Swapping side chains on a minibinder for a nucleotidyltransferase domain

The starting design was a 75-residue minibinder with three helices, modelled lying across the strands, loops and helices of its target, a nucleotidyltransferase domain-containing protein from Chloroflexota. All structures here were computer models, and every effect on binding was predicted from them, not measured.

Target: MISPEKMAEYRRTAQKRQATAVAKLDERFALGQTIARELADLLRADFGAEQVFLFGSLTDRDLFHTRSDIDLAAWGIAEGRYLAAVAAVTGHQTAFSVDLVRLVETEGIAL

Starting design: QNFRILPPGGPRFSPDALRAIQEAYTVDNARATRAQVESVEELEAMIAAAKKQKSVPREALRLLREYLAEFKARQ

A model of the two together, with the target as the first chain:
């Protein structure tokens, strides 16, 4: 049988471990948003993107987890430049996996 | 900051729907890419990056690999 004193010790250790994990996740969330902004600048400067949107779990701290990707959607990238843009955003950094969606002007159909 | 602003004319679909729509036209993107590729190294980088994408279907990857083989045969 575990004593009340030992149970209190276990709770204190668990709370400290939780607080550390939350702080590290906050830091990664902020880093992800910083990198997403850098990638958006790259897409606009080098690939003609007019607007770049961040979507997915990096938009909301409550949805975010340690394996969250950077999810970007961009208007203005030419069809023939999309896969080159994918290569550029993937090669820019290694801290996050990046998923890039090329938006077209048709009614949400990318064809 | 473009990433925290709700888009007045931006994406109207869920992330999964956006990816499904992207998959439907990515083969056409692979064909268009062929005309603009300038080196074997560039095409190899595209293939490596595309393998990491949720939005690039296996058929588009097969086309890029075929183009790589064609490009190497001309070098």
């Amino acid at each position: 049988m575990i004593s009340p004193e030992k149970m209190a010790e276990y709770r204190r250790t668990a709370q400290k471990r939780q607080a550390t994990a939350v702080a590290k996740l906050d830091e990664r969330f902020a880093l992800g948003q910083t990198i997403a902004r850098e990638l958006a600048d790259l897409l606009r400067a080098d690939f003609g993107a007019e607007q770049v949107f961040l979507f997915g779990s990096l938009t909301d701290r409550d949805l975010f987890h340690t394996r969250s990707d950077i999810d970007l959607a961009a208007w203005g990238i030419a069809e023939g430049r999309y896969l080159a843009a994918v290569a550029a955003v993937t090669g820019h950094q290694t801290a996050f996996s990046v998923d890039l969606v090329r938006l077209v002007e048709t009614e949400g159909i990318a064809l | 900051q473009n990433f925290r602003i709700l888009p007045p004319g931006g994406p109207r679909f869920s992330p999964d729907a956006l990816r499904a729509i992207q998959e439907a036209y990515t083969v056409d993107n692979a064909r268009a890419t062929r005309a603009q590729v300038e080196s074997v190294e560039e095409l190899e980088a595209m293939i490596a990056a595309a393998k990491k994408q949720k939005s690039v279907p296996r058929e588009a990857l097969r086309l890029l690999r075929e183009y790589l083989a064609e490009f190497k045969a001309r070098q």

Near the binder's N-terminus, Phe3 nestled among the target's Ala36, Arg37, Ala40, Val52 and Leu54. The first helix ran past target Phe55, Val101 and Tyr82, with its Arg19 forming salt bridges to target Asp71 and Asp99. The second leaned on the target helix bearing Ala84, Val86 and Ala87. This was the first working design, the best so far against which a step was judged.

Step one made the swap N29K, and predicted affinity fell. In the binder's first helix, Asn29 had rested against target Glu79 and Tyr82. Lysine might seem a natural partner for glutamate, but the variant had no reliable pose to show such a pairing.

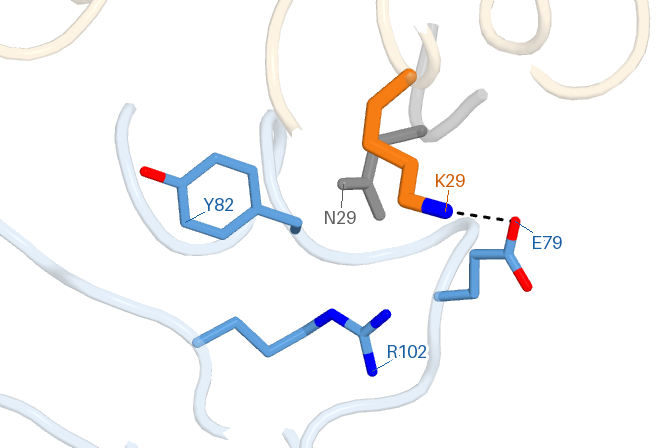
N29K beside target Glu79, Tyr82 and Arg102, with the old side chain gray, the new one orange and the target's residues blue. Each close-up shows one of several predicted models, with close polar atoms joined by dashes; the discussion ignores those that don't recur across predictions.

Step two combined F3L, Q22P and L64Y, lowering predicted affinity. Binder Phe3 had filled its largely nonpolar niche, Leu64 had touched target Leu83, and Gln22 had met target Tyr82 and Val101 while hydrogen-bonding to the Arg102 backbone. The new contacts were uncertain. Proline may have disturbed the first helix, though its effect was not isolated.

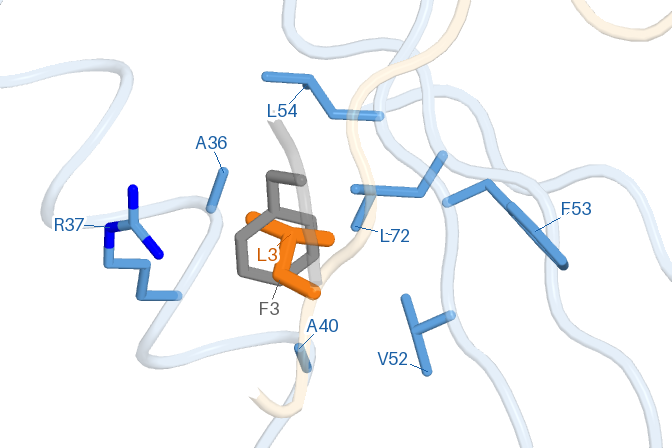
F3L among target Ala36, Arg37, Ala40, Val52 and Leu54.

With F13Y and A50K in step three, predicted affinity dropped. The binder's loop residue Phe13 had lain on target Gly108, while Ala50, in its second helix, only grazed target Val86. The variant could not be placed with confidence, leaving the cause open.

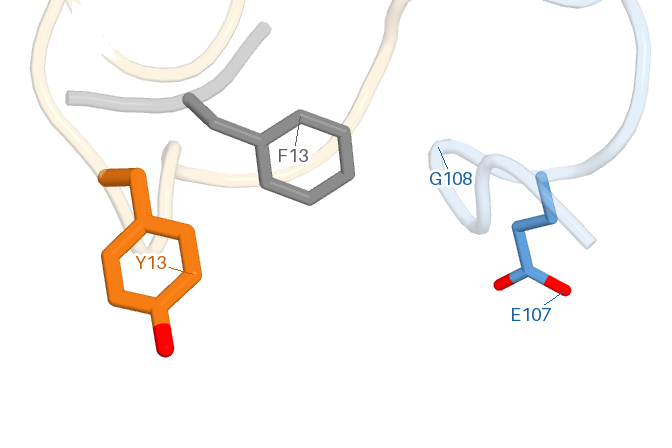
F13Y near target Glu107 and Gly108, overlaid on the working design's pose.

Step four tried A49L alone, and predicted affinity declined. The methyl group of binder Ala49 had fitted against target Val86, Ala87 and Thr90. No dependable pose emerged, but closely packed helices often leave little room, and leucine was plausibly too big.

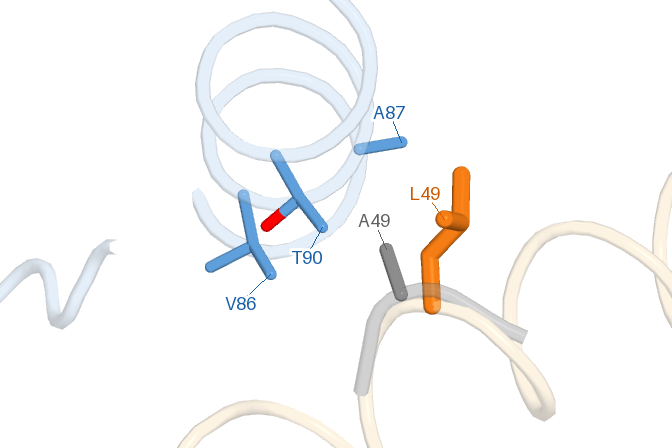
A49L against target Val86, Ala87 and Thr90.

I21W and Q22Y, in step five, sent predicted affinity down. Binder Ile21 had touched target Ile109, next to the backbone hydrogen bond made by binder Gln22. Neighboring aromatic rings may have crowded this part of the first helix, although their placement was unresolved.

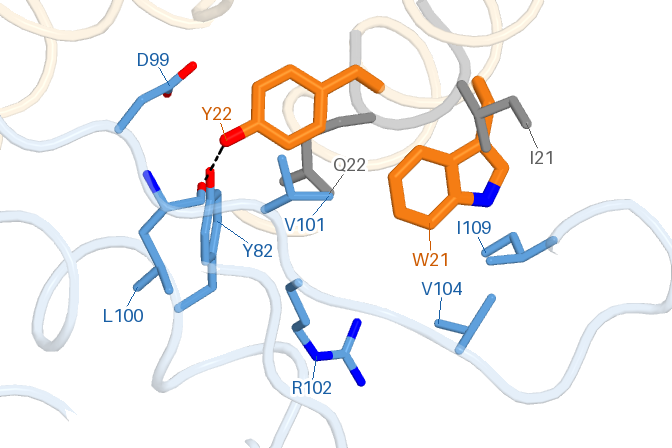
I21W and Q22Y with target Tyr82, Val101, Arg102 and Ile109.

Step six paired N2R with A49F, and predicted affinity fell. Binder Asn2 had merely brushed target Arg44 and Val52, whereas Ala49 sat directly against the target helix. Crowding by phenylalanine would fit the leucine result, but there was no trustworthy pose to check.

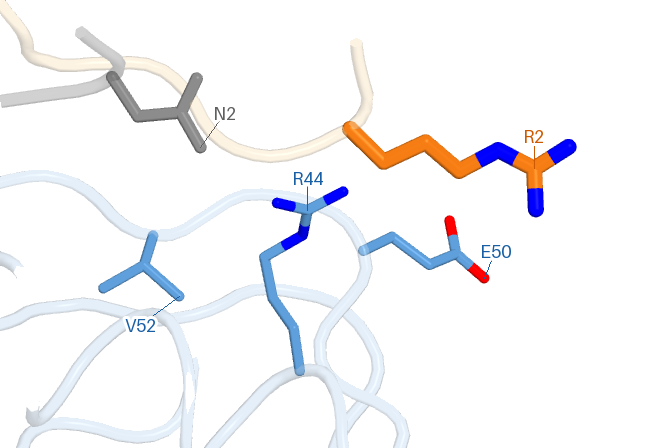
N2R near target Arg44, Glu50 and Val52, overlaid on the working design's pose.

The lone swap M46K reduced predicted affinity in step seven. Met46, in the binder's second helix, had covered target Ala84. Lysine's position was uncertain, but its charge probably suited that nonpolar contact less well than methionine did.

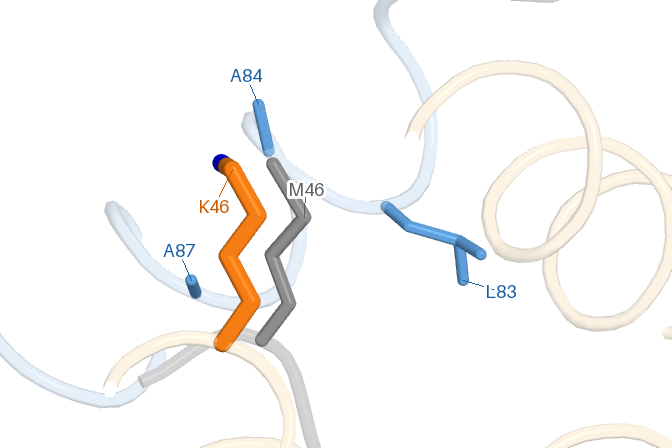
M46K by target Leu83, Ala84 and Ala87, overlaid on the working design's pose.

Step eight brought F13Y, Y25V and L64F, and predicted affinity went down. The original binder residues had touched target Gly108, Val104 and Leu83, respectively. Valine shortened one side chain and phenylalanine enlarged another, but without a settled pose the loss went unexplained.

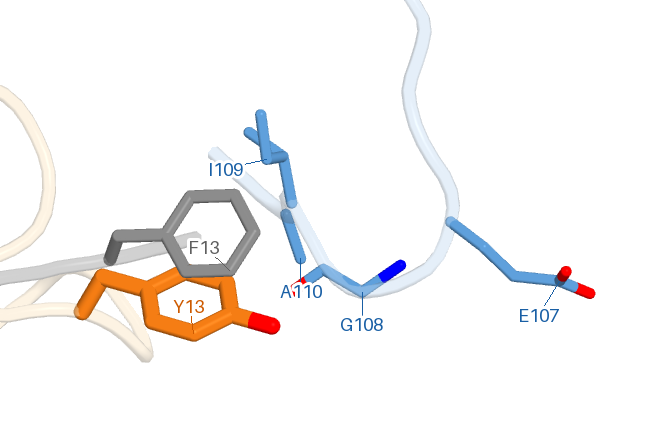
F13Y alongside target Glu107, Gly108, Ile109 and Ala110.

After P7R, Q22Y and N29G in step nine, predicted affinity was lower. Binder Pro7 had no lasting target contact, while Gln22 and Asn29 had both met target Tyr82. The new arrangement was unclear. Glycine removes a side chain and tends to loosen helices, so it may have contributed, as may tyrosine's bulk.

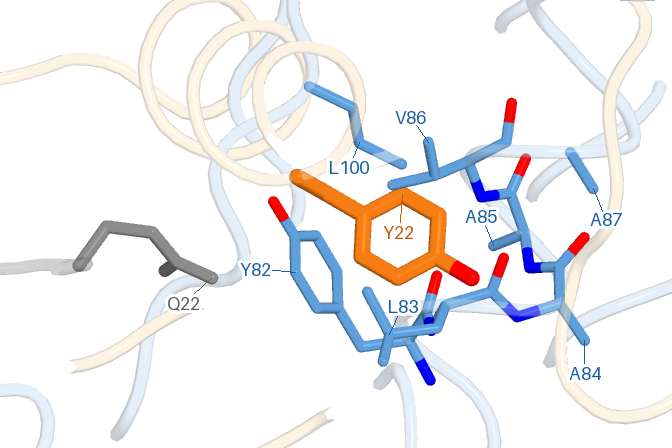
Q22Y near target Tyr82, Val86 and Leu100, overlaid on the working design's pose.

Step ten, N2Q with A49M, also saw predicted affinity fall. Binder Asn2 had been peripheral, and Ala49 close against target Val86, Ala87 and Thr90. Perhaps even flexible methionine needed too much space, though the pair gave no convincing pose.

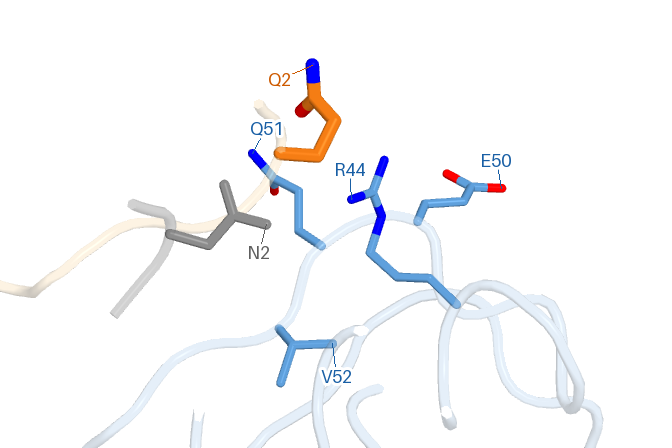
N2Q near target Arg44, Gln51 and Val52, overlaid on the working design's pose.

In step eleven, P7V, Y25F and A30N lowered predicted affinity. Binder Pro7 had lacked a steady partner, Tyr25 had leaned on target Val104, and Ala30 had skimmed target Leu83. These contacts did not explain the result, and new ones could not be assigned.

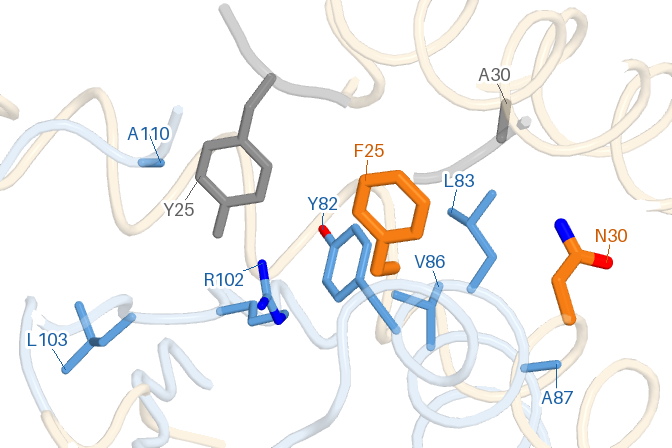
Y25F and A30N with target Tyr82, Leu83, Arg102 and Leu103, overlaid on the working design's pose.

Step twelve joined N29K to Q53L, and predicted affinity dropped. The binder's loop residue Gln53 had touched target Val86 and Asp99 and hydrogen-bonded to the backbone of Val98 and Leu100. Leucine's side chain cannot make such bonds, but the pose was unreliable, and N29K had already been unfavorable alone.

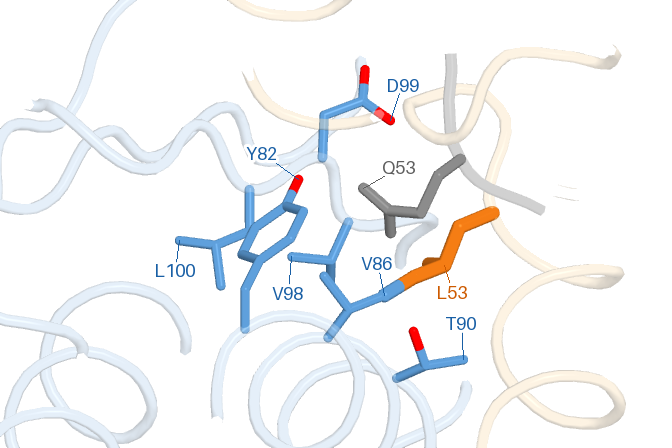
Q53L among target Val86, Val98, Asp99 and Leu100.

With A49R and L64A in step thirteen, predicted affinity declined. A long, charged side chain replaced the methyl facing target Ala87, while the binder's third helix lost the leucine that reached target Leu83. Either could have mattered, and the variant found no clear placement.

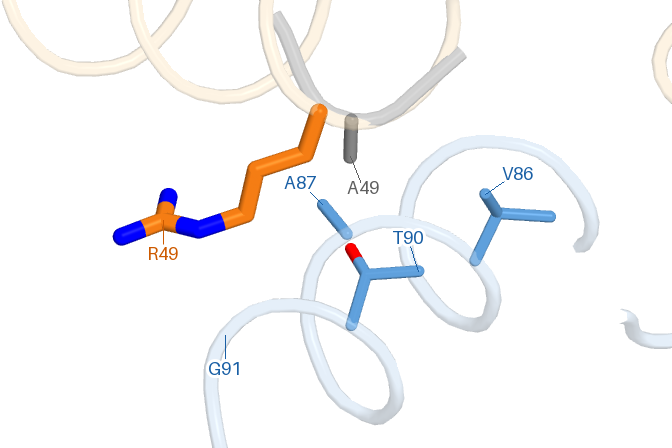
A49R against target Val86, Ala87, Thr90 and Gly91.

Step fourteen paired F13Y with Q22N, and predicted affinity rose sharply. Binder Asn22, one carbon shorter than glutamine, stayed against target Val101 but hydrogen-bonded to Tyr82 instead of the Arg102 backbone. Binder Tyr13 left target Gly108 and only brushed Leu103. Elsewhere, binder Thr33 gained a hydrogen bond to the backbone of target Gly80, while binder Ser55 lost its bond to target Asp99. The shorter amide may have seated the helix better, though neither swap was tested alone. Both entered the working design.

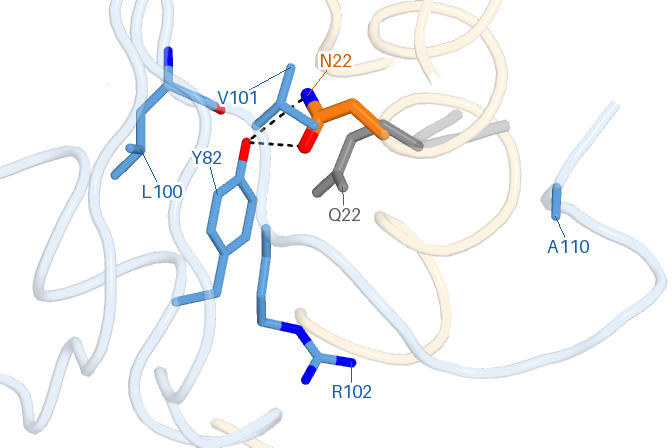
Q22N with target Tyr82, Leu100, Val101 and Arg102.

Step fifteen tried I5A and Q53I, and predicted affinity fell. On the binder's strand, Ile5 had lain against target Leu54 and Thr59, whereas alanine scarcely reached Phe53. Binder Ile53 touched target Val86 and Asp99 but lacked glutamine's bond to the Leu100 backbone. Binder Asn2 and Arg4 also lost backbone bonds to target Val52, and Asn2 its bond to target Arg44, suggesting a loosened strand. A new contact from binder Ala17 to target Leu111 and the restored Ser55 bond apparently did not compensate. Neither swap was kept.

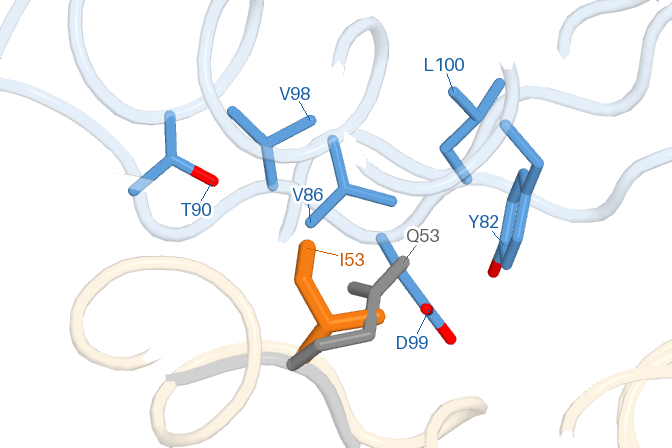
Q53I among target Val86, Val98, Asp99 and Leu100.

L18M, alone in step sixteen, raised predicted affinity. Leu18 in the binder's first helix had touched target Phe55 and Val101, while methionine touched Phe55 and Leu103. Binder Arg19 also settled against Phe55. The flexible side chain may have improved packing around that ring, and it was carried forward.

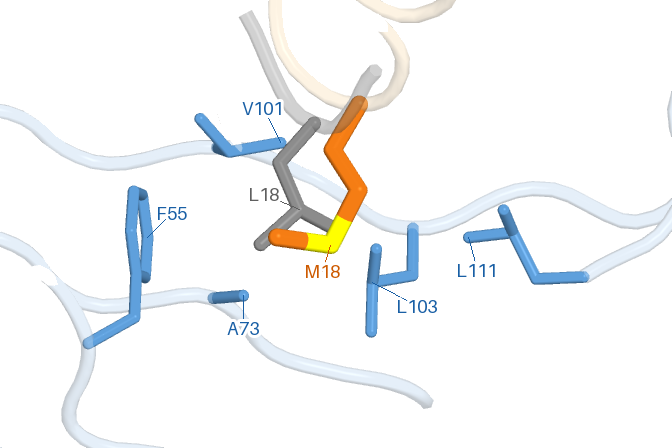
L18M beside target Phe55, Val101 and Leu103.

Step seventeen combined L6I, M18L and R19Y, and predicted affinity went up. Binder Ile6 preserved leucine's contacts with target Phe53 and Phe55 and its backbone pairing with Leu54. Binder position 18, leucine again, kept target Phe55 but let go of Leu103. Binder Tyr19 gave up arginine's salt bridges, lying against target Phe55, Asp99 and Val101 and hydrogen-bonding to Asp71. A ring tipped with a hydroxyl plausibly suited this partly greasy, partly acidic patch, although no swap was isolated. Binder Asn2 also gained contacts with target Arg37 and Asp41, and binder Pro8 with target Leu63, while binder Asn29 lost touch with target Glu79. All three swaps passed into the working design.

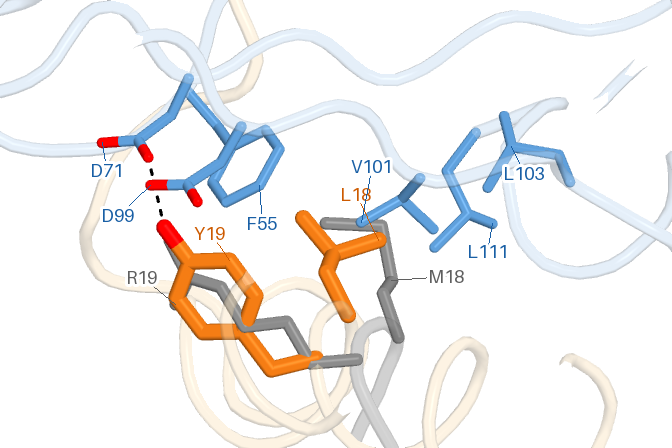
R19Y and M18L with target Phe55, Asp71, Asp99, Val101 and Leu103.

With Y25D and N29K in step eighteen, predicted affinity fell steeply. Binder Tyr25 had covered target Val104, and Asn29 by now rested on target Tyr82 and hydrogen-bonded to Arg102. Both neutral residues became charged, and no reliable pose remained. Aspartate seemed a poor match for valine, but its share of the loss was unknown.

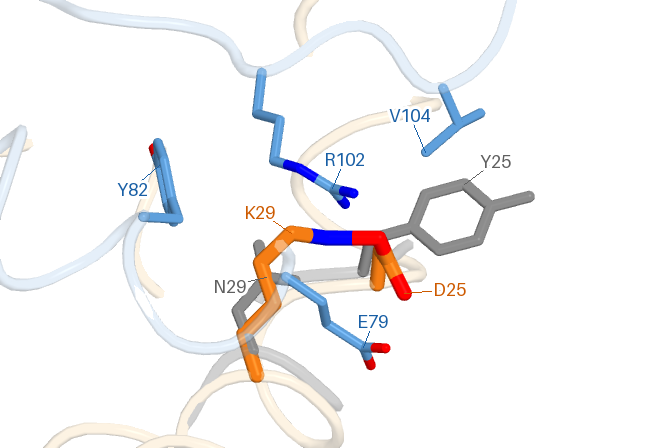
N29K and Y25D near target Glu79, Tyr82, Arg102 and Val104.

Step nineteen made N29K by itself, and predicted affinity plunged. The variant could not be placed confidently, but lysine cannot accept a hydrogen bond from target Arg102 as asparagine can, and their positive charges may have repelled. Y25D was evidently not needed for a large predicted loss. The working design stayed unchanged.

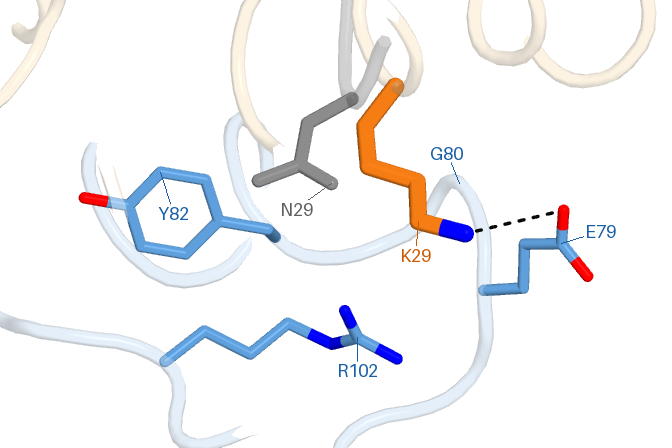
N29K beside target Glu79, Gly80, Tyr82 and Arg102.

The best design overall came from step seventeen and differed from the start by L6I, F13Y, R19Y and Q22N. Its predicted affinity was far higher than the starting design's, and its interface was modelled with confidence.

Final design: QNFRIIPPGGPRYSPDALYAINEAYTVDNARATRAQVESVEELEAMIAAAKKQKSVPREALRLLREYLAEFKARQ

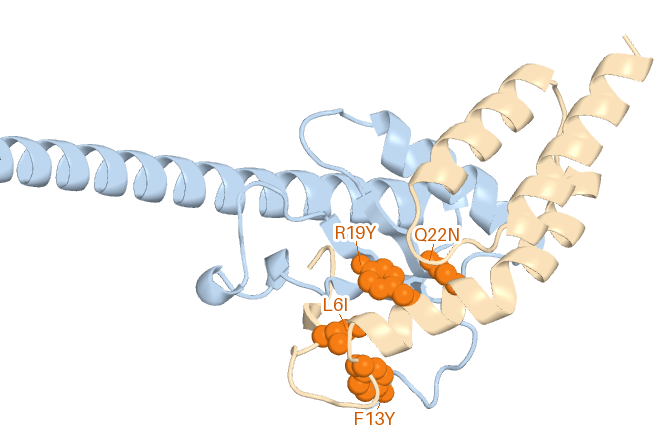
The whole final complex, with the target pale blue, the binder pale orange and the side chains that differ from the start as orange spheres.

The predictions favored a binder that paired a short strand with the backbone of target Val52 and Leu54, supported by nonpolar side chains at binder positions 3, 5 and 6. Binder Tyr13 ended up against target Gly108, Ile109 and Leu111, though its own contribution was never separated. Along the first helix, the favored pattern was leucine or methionine at 18 over target Phe55, tyrosine at 19 reaching target Asp71, tyrosine at 25 over target Val104, and short, neutral amides at 22 and 29 for target Tyr82 and Arg102. Further along the binder, the best design retained nonpolar Met46 and Leu64 at target Leu83, a small Ala49, and Gln53 bonding to the target backbone.

The predictions argued most directly against lysine at binder positions 29 and 46 and against bulk at 49. Less directly, since those swaps came in combinations, they discouraged proline or tyrosine at 22, trimming Ile5, and a purely nonpolar side chain at 53.